The starting design is an antibody Fv, with a heavy chain (HC) and a light chain (LC), modelled against a response regulator receiver domain-containing protein from Pseudoduganella. All structures and binding effects described here are computed, not measured.

Target sequence: MTLPLPRILVVDDNRDAADILAELLTLHGMTARAVYGGAEAIAFAALYEPHLVLLDLGMPEVDGYAVARALRSQPGNQPYIVALTAWDDVATQVRVREAGFNRHVAKPSSLPAILRIIGEHAKVAPDGARAEEPAAPPGGQPPVAG

Starting design: VH: QVQLVQSGAEVKKPGASVKVSCKASGYAFSAYALSWVRQAPGQGLEWMGVIYHQNITLYAQKLQGRVTMTTDTSTSTAYMELRSLRSDDTAVYYCARVRRRGFDVWGQGTTVTVSS VL: DIQMTQSPSSLSASVGDRVTITCRASEDISDFLSWYQQKPGKAPKLLIYAADNLETGVPSRFSGSGSGTDFTLTISSLQPEDFATYYCQQTFNGVTFGQGTKLEIK

The two are predicted to dock like this:
């Protein structure tokens, strides 16, 4: 038996783009699902518990930043979150980091780049496990309690 | 201990609305999503939807437009309102906590009877 | 919507028997499958989550297996308290329950 593959959630209000990416990831052996809005993503993540989220920033109503904050507030569900962005400027990079994303990828996203990120960061971890820290901080301290 | 306690049985006429409550205790209410499931007499389980903190919801497509799920975090209580009731809405209505991709704790159920 | 089909719809078995119940999804749902036990007049009780993880407090005679479209719940040695209806549930795309399997003790 091979090791379980990561659970991938693709969030993009462009339904065709989300579906195509989820299908391509599935063809590469991943478990992947597409959802098409920020509110849907937050509610569905409680059912799905993704290991990695590919998350479009520019969605109407509930944008990608709001989704990232909401996912970070859920207990025991700390996915690796990749922002899909049309921009790569410094202001976007700062906003992305501050909202709790782990990484960003410029759109249009190449499948090889996404697969590389998945292979590097989406190892299956025990659900609900709280490691001491998300990656030991370099010379840093544990997060403030609370 | 984790517990979900639901409101009492309801008898309604067709066209009316019903609002069922689900009071949580023993866990951080806002941290977990809560789902509603119903069961018609002699039938299986039917998912109605899920709510996460501050009215972030996903509804079963069959019920979209007729159901509203809300929460009151100050009382750790979730609500499910079903409108324009029909006789085939007669069922036991359950709330359940979502955890680890399962519904791990269930309320005792609320019987709703819709009859003319 | 993803349809979940359980087999059999009902079965009778004796105390001590090994019982298997199957659940088939209409499309690949990976391991997004849970099993529930429901006794008459009671709420369902979670037995297995994520296809094969035993919920806390559930006896070890219960086990789950499968991935993709075909899933199995096994009771290795049936006990009198296992008389119930069993439901599978997918959470991969929305939520769908199987129609249930009624287990009667001979």

Numbering is sequential along each chain. The Fv sits over the target helix spanning Ala39 to Tyr48, with HC Val98, HC Phe103 and LC Val95 gathered around target Leu47. CDR-H1 and CDR-H2 reach the target's Ser73 to Pro75 stretch, CDR-H3 meets target Glu49, and the LC loops lie along the target strand carrying Thr31 and Arg33.

The first variant is LC F32L, in CDR-L1, where Phe32 rests against target Arg7, Thr31 and Tyr48. According to the structural model, it increases binding, and it becomes the running best. Leucine keeps Arg7 and Tyr48 but leaves Thr31. Salt bridges appear between HC Arg101 and target Glu49 and between LC Asp31 and target Arg7, so the smaller side chain may let its neighbours settle into better positions.

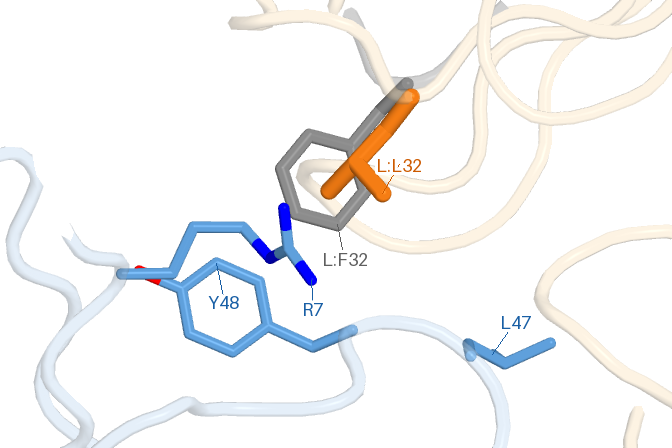
LC F32L near target Arg7, Leu47 and Tyr48, with the old binder overlaid on the new pose (old side chain gray, new orange, target residues blue). Throughout, dashed lines are the polar contacts of just the one model drawn; a bond that most other predictions lack is treated as absent in the text.

HC V98W/LC L32V changes a CDR-H3 valine that touches target Ala46 and Leu47, and the leucine beside target Arg7 and Tyr48. Grafting the pair onto the running best is predicted to loosen its grip greatly. The variant cannot be placed reliably on the target. Tryptophan may be too large for its space, or valine too short to reach, but the effects cannot be separated.

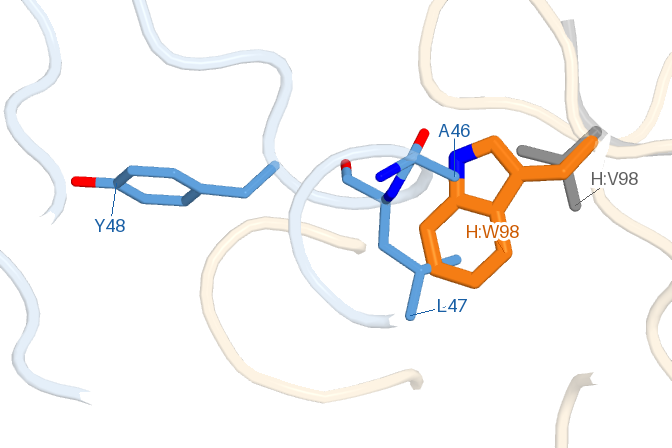
HC V98W near target Ala46, Leu47 and Tyr48, with the variant overlaid on the earlier pose.

LC T91I/G94Y alters CDR-L3. Thr91 contacts target Leu47 and hydrogen-bonds to its backbone, while Gly94 only grazes target Phe44 and Leu47. Between the running best and this variant, the better predicted binder is the variant, so both mutations carry forward. The pose shifts: Ile91 makes only light contact, Tyr94 lies against target Phe44 and hydrogen-bonds to target Glu40, and HC Val50 reaches target Leu47. Fuller coverage of the helix may explain the gain, though neither mutation is tested alone.

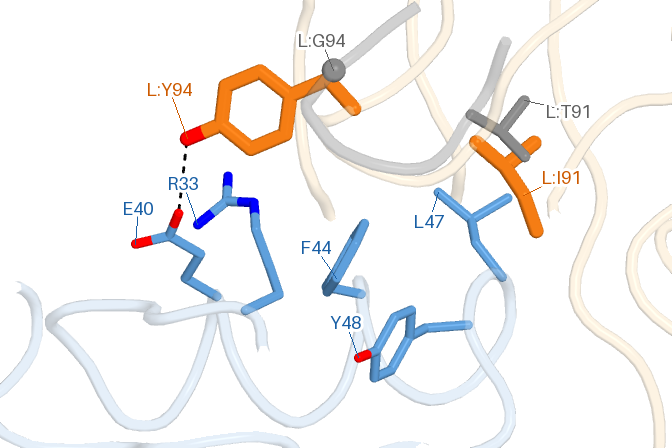
LC T91I/G94Y with target Arg33, Glu40, Phe44, Leu47 and Tyr48.

HC Q54D replaces a CDR-H2 glutamine that has no stable contact with the target. Introduced into this binder, it improves modelled binding and is kept. The pose shifts again, but Asp54 makes no stable contact either, so the contacts do not explain the gain.

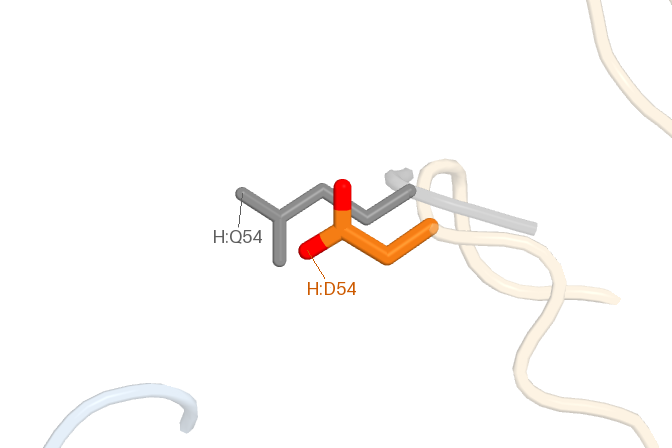
HC Q54D, with no target residue near enough to be drawn.

HC Y52N, in the same loop, replaces a ring that leans on target Ile42 and Gln74. For predicted binding, the mutation is beneficial, and it joins the running best. Asn52 only brushes those residues, while neighbouring HC His53 now settles against target Gln74. Removing bulk plausibly lets the loop sit more comfortably.

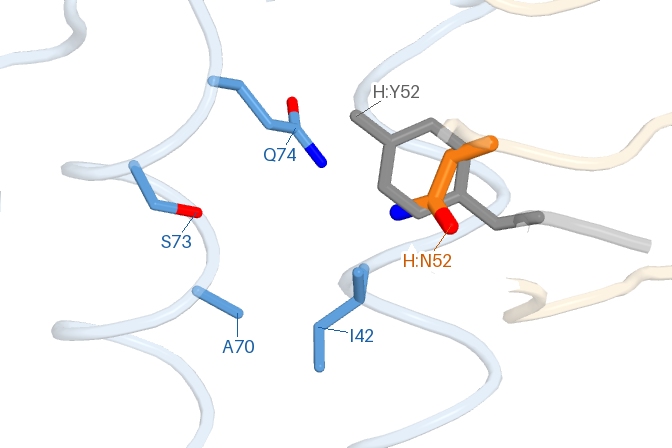
HC Y52N with target Ile42, Ala70, Ser73 and Gln74.

The next variant combines HC Y32H/R100P with LC S30N/F92N. HC Tyr32 grazes target Glu132, and the HC Arg100 backbone hydrogen-bonds to target Glu49. LC Ser30 hydrogen-bonds to target Thr31, and LC Phe92 covers target Thr31, Ala32 and Arg33, with a backbone hydrogen bond to Arg33. The model indicates a large decrease in binding. Both LC hydrogen bonds survive, but Asn92 loses the ring's packing, His32 has no steady partner, and Pro100, lacking a backbone NH, only rests against target Glu49. Any of these losses could contribute.

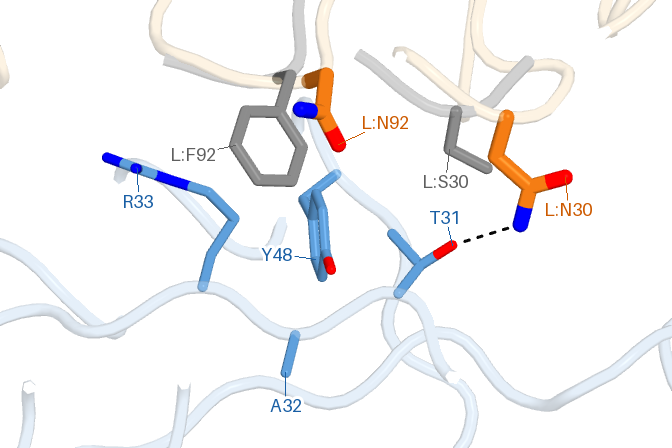
LC S30N/F92N with target Thr31, Ala32, Arg33 and Tyr48.

HC A28T/R99G/G102S comes together with the framework mutation LC Y49S. Of the old residues, only HC Arg99 holds the target steadily, through packing and a salt bridge with target Glu132. Adding the set to the running best tightens its predicted grip, and all four mutations are retained. Gly99 barely reaches the target and neither serine engages it. However, HC Thr28 now hydrogen-bonds to target Glu132, and HC Ala31 and Tyr32 gain contacts with target Arg130. Removing the arginine may open this C-terminal target loop to CDR-H1, but the credit belongs to the set as a whole.

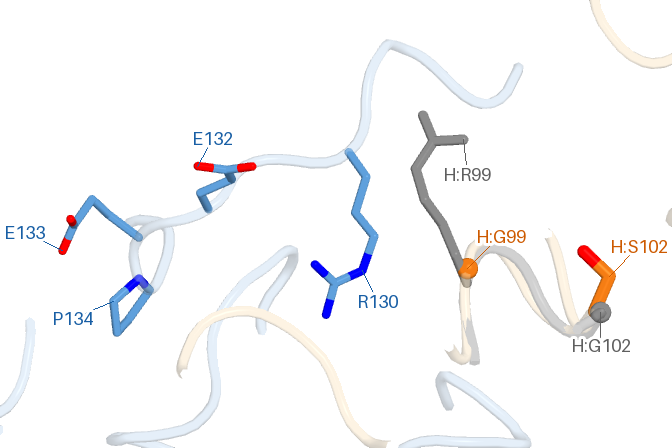
HC R99G/G102S with target Arg130, Glu132, Glu133 and Pro134.

HC R100Y replaces an arginine that by now forms salt bridges with target Glu49 and Asp127, lies against target Arg130 and hydrogen-bonds to the backbone of target Gly128. Of the two designs, the running best is by far the better predicted binder. Tyr100 touches target Asp127 and Gly128 and hydrogen-bonds to Asp127, but its salt bridges are gone, as is the one between HC Arg101 and target Glu49. This acidic patch appears to need a positive charge, which a neutral hydroxyl cannot supply.

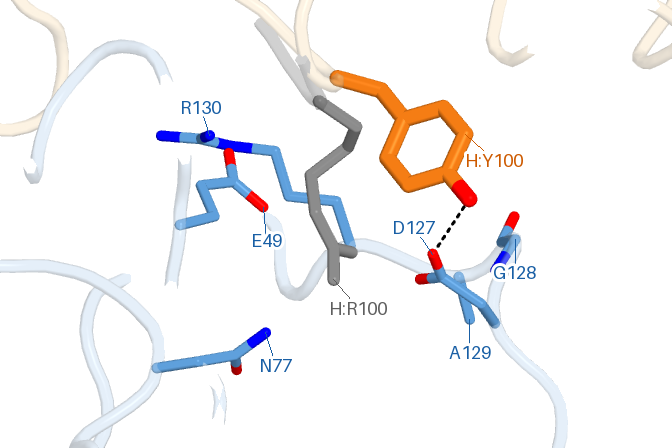
HC R100Y with target Glu49, Asn77, Asp127, Gly128, Ala129 and Arg130.

In HC I56L/R101V, the original Ile56 touches target Ala39 and Ile42. Arg101 lies along target Arg7, Tyr48 and Glu49 and forms salt bridges with Glu49 and target Asp127, despite the nearby like charge of Arg7. In this binder, the pair severely impairs computed binding. Leu56 keeps only Ile42, Val101 hardly reaches the target, and HC Arg100 loses its bridge to Asp127. Lost charge pairing is a likely cause, though Leu56 may add to it.

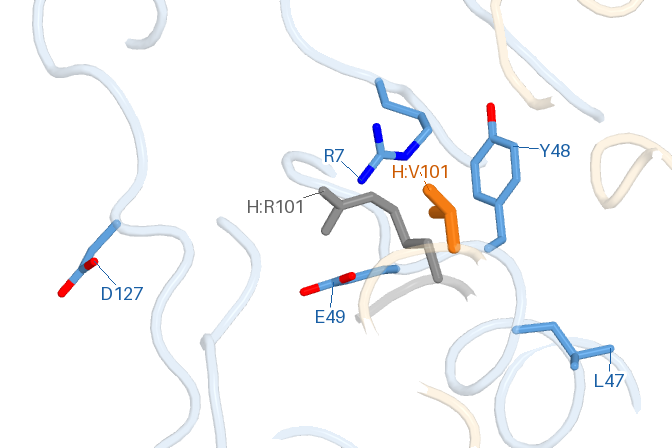
HC R101V with target Arg7, Leu47, Tyr48, Glu49 and Asp127.

HC H53L replaces the histidine resting on target Gln74 and Pro75. For modelled binding, it is detrimental. Leucine touches the same residues, but HC Ala31 loses target Pro75 and HC Tyr32 loses its packing against target Glu132. The flat, polar ring may fit this spot in a way that keeps CDR-H1 in place.

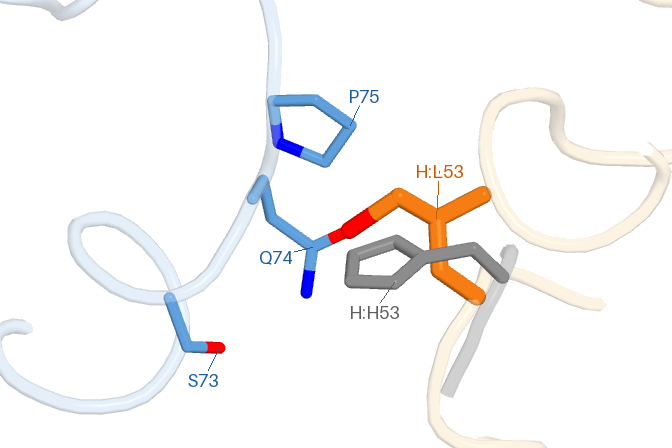
HC H53L with target Ser73, Gln74 and Pro75.

HC S30M/A33K changes two small CDR-H1 residues: Ser30 skims target Pro75, and Ala33 skims target Ala46. The structural model predicts that binding falls sharply. Met30 finds no steady partner, Lys33 presses against Ala46, and HC Thr28 and Ala31 both lose target Glu132. A long, charged side chain against a nonpolar surface could displace the loop, although its share of the loss is unknown.

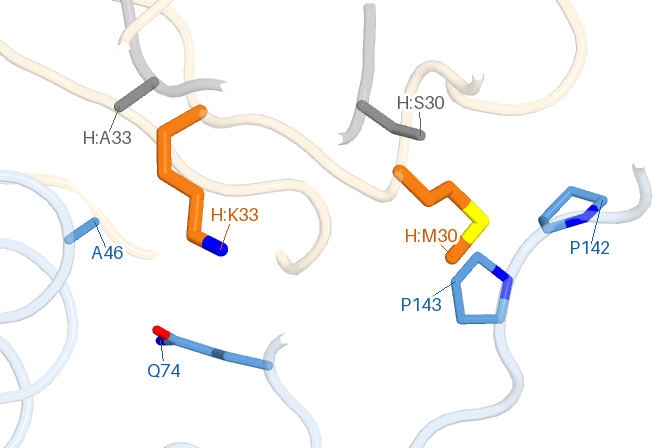
HC S30M/A33K with target Ala46, Gln74, Pro142 and Pro143.

HC S30R/A31L/Y32F/R101Q changes Ser30 and the salt-bridging Arg101, along with their fellow HC residues Ala31 and Tyr32. Ala31 touches target Pro75 and Glu132 and makes a backbone hydrogen bond to target Arg130, while Tyr32 lies against Arg130 and hydrogen-bonds to Glu132. Grafted onto the running best, the set weakens its predicted hold. Arg30 makes only glancing contact, Leu31 keeps just Pro75, and Phe32, without the hydroxyl, keeps just Arg130. Gln101 hydrogen-bonds to target Glu49 but cannot form salt bridges. The cost probably reflects these polar losses together.

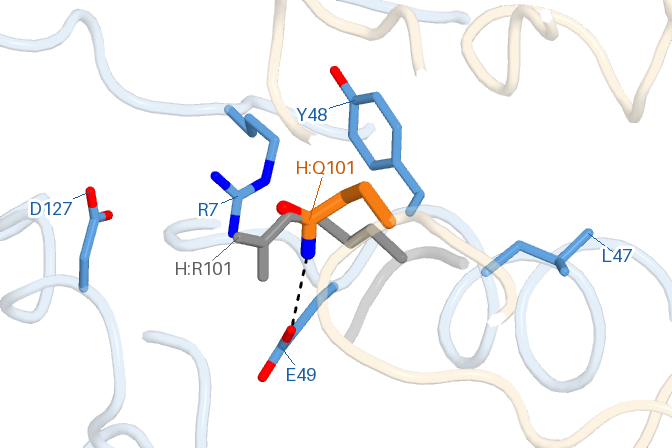
HC R101Q with target Arg7, Leu47, Tyr48, Glu49 and Asp127.

LC Y94H replaces the tyrosine that touches and hydrogen-bonds to target Glu40. Neither the variant nor the running best is clearly the better predicted binder, so tyrosine stays. His94 only brushes target Arg33, Glu40 and Phe44, which suggests that the hydrogen bond contributes little.

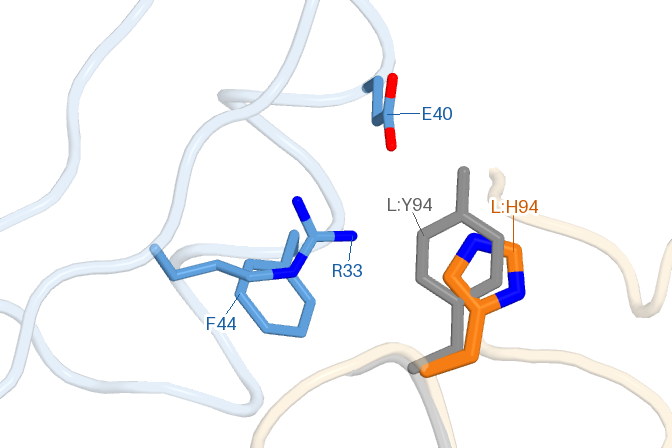
LC Y94H with target Arg33, Glu40 and Phe44.

HC R101P changes only the arginine that bridges to target Glu49 and Asp127. When introduced, it greatly impairs predicted binding. Pro101 scarcely touches Glu49, and CDR-H1 loses contacts with target Arg130 and Glu132. Proline may also distort the loop, but the valine, glutamine and proline variants all lose the salt bridges and all fare worse, pointing to a need for length and positive charge.

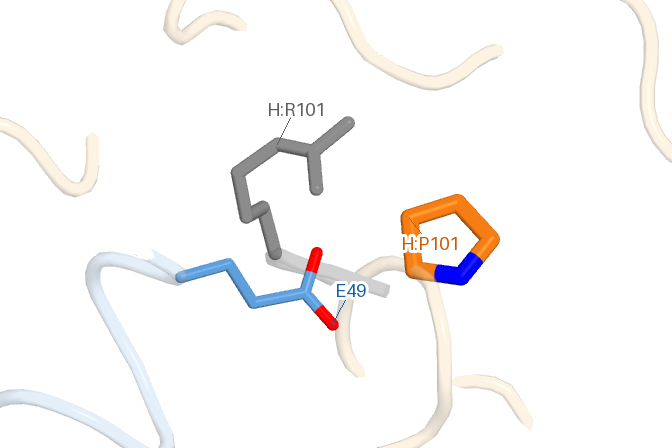
HC R101P near target Glu49, with the old binder overlaid on the new pose.

HC A31V/T57S/G99N is combined with LC F92Y. HC Ala31 contacts target Pro75, Arg130 and Glu132, HC Thr57 grazes target Ala43, and HC Gly99 grazes target Glu49 and Arg130. LC Phe92 covers target Thr31 to Arg33. For computed binding, the combination is detrimental. Tyr92 keeps its packing and adds a hydrogen bond to the target Ala32 backbone, and Ser57 changes little. Val31 retains only Pro75, Asn99 has no stable contact, and HC Thr28 and Tyr32 lose their hold on Glu132. Extra bulk at HC 31 or 99 may crowd out the target's C-terminal loop.

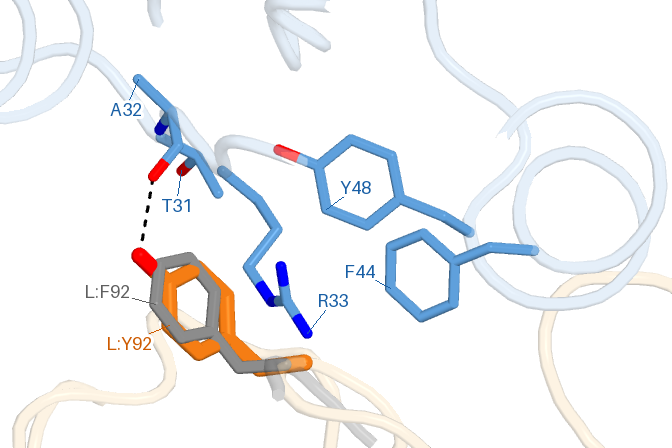
LC F92Y with target Thr31, Ala32, Arg33, Phe44 and Tyr48.

The best design overall carries HC A28T/Y52N/Q54D/R99G/G102S and LC F32L/Y49S/T91I/G94Y. It is predicted to bind far better than the starting design, and its interface is modelled with confidence.

Final design: VH: QVQLVQSGAEVKKPGASVKVSCKASGYTFSAYALSWVRQAPGQGLEWMGVINHDNITLYAQKLQGRVTMTTDTSTSTAYMELRSLRSDDTAVYYCARVGRRSFDVWGQGTTVTVSS VL: DIQMTQSPSSLSASVGDRVTITCRASEDISDLLSWYQQKPGKAPKLLISAADNLETGVPSRFSGSGSGTDFTLTISSLQPEDFATYYCQQIFNYVTFGQGTKLEIK

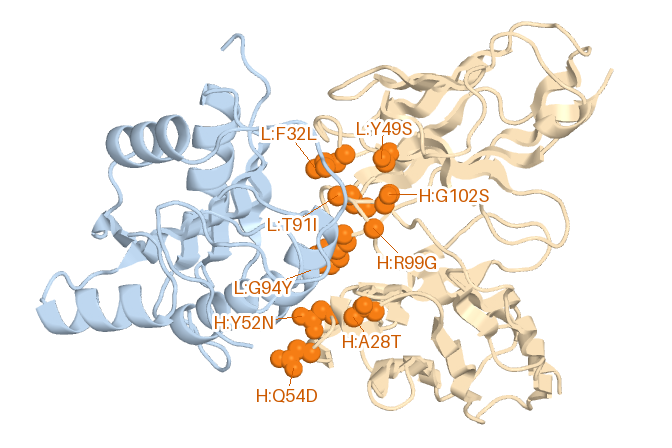
The final complex, with the target pale blue, the binder pale orange and side chains that differ from the start shown as orange spheres.

The predictions favor a binder that covers the target's helix with nonpolar side chains and meets the adjacent acidic patch with positive charge. HC Val50, Val98 and Phe103 surround target Leu47, while HC Ile56 and Leu58 cover target Ala39, Ile42 and Phe44. Arginines at HC 100 and 101, paired with target Glu49 and Asp127, have the clearest support, since single replacements at either position are very costly in the model.

Around this core, the predictions favor asparagine over tyrosine at HC 52, histidine over leucine at HC 53 and leucine over phenylalanine at LC 32. Aspartate at HC 54 helps for reasons that remain unclear, and LC 94 accepts tyrosine or histidine. Evidence from combined mutations also suggests keeping an aromatic ring at LC 92, hydroxyl groups at HC 28 and 32 for target Glu132, and small residues at HC 31, 33 and 99. The changes to avoid are neutralizing the CDR-H3 arginine pair, putting proline in their place and, more tentatively, adding bulk beside target Ala46 and Leu47 or where CDR-H1 meets target Arg130 and Glu132.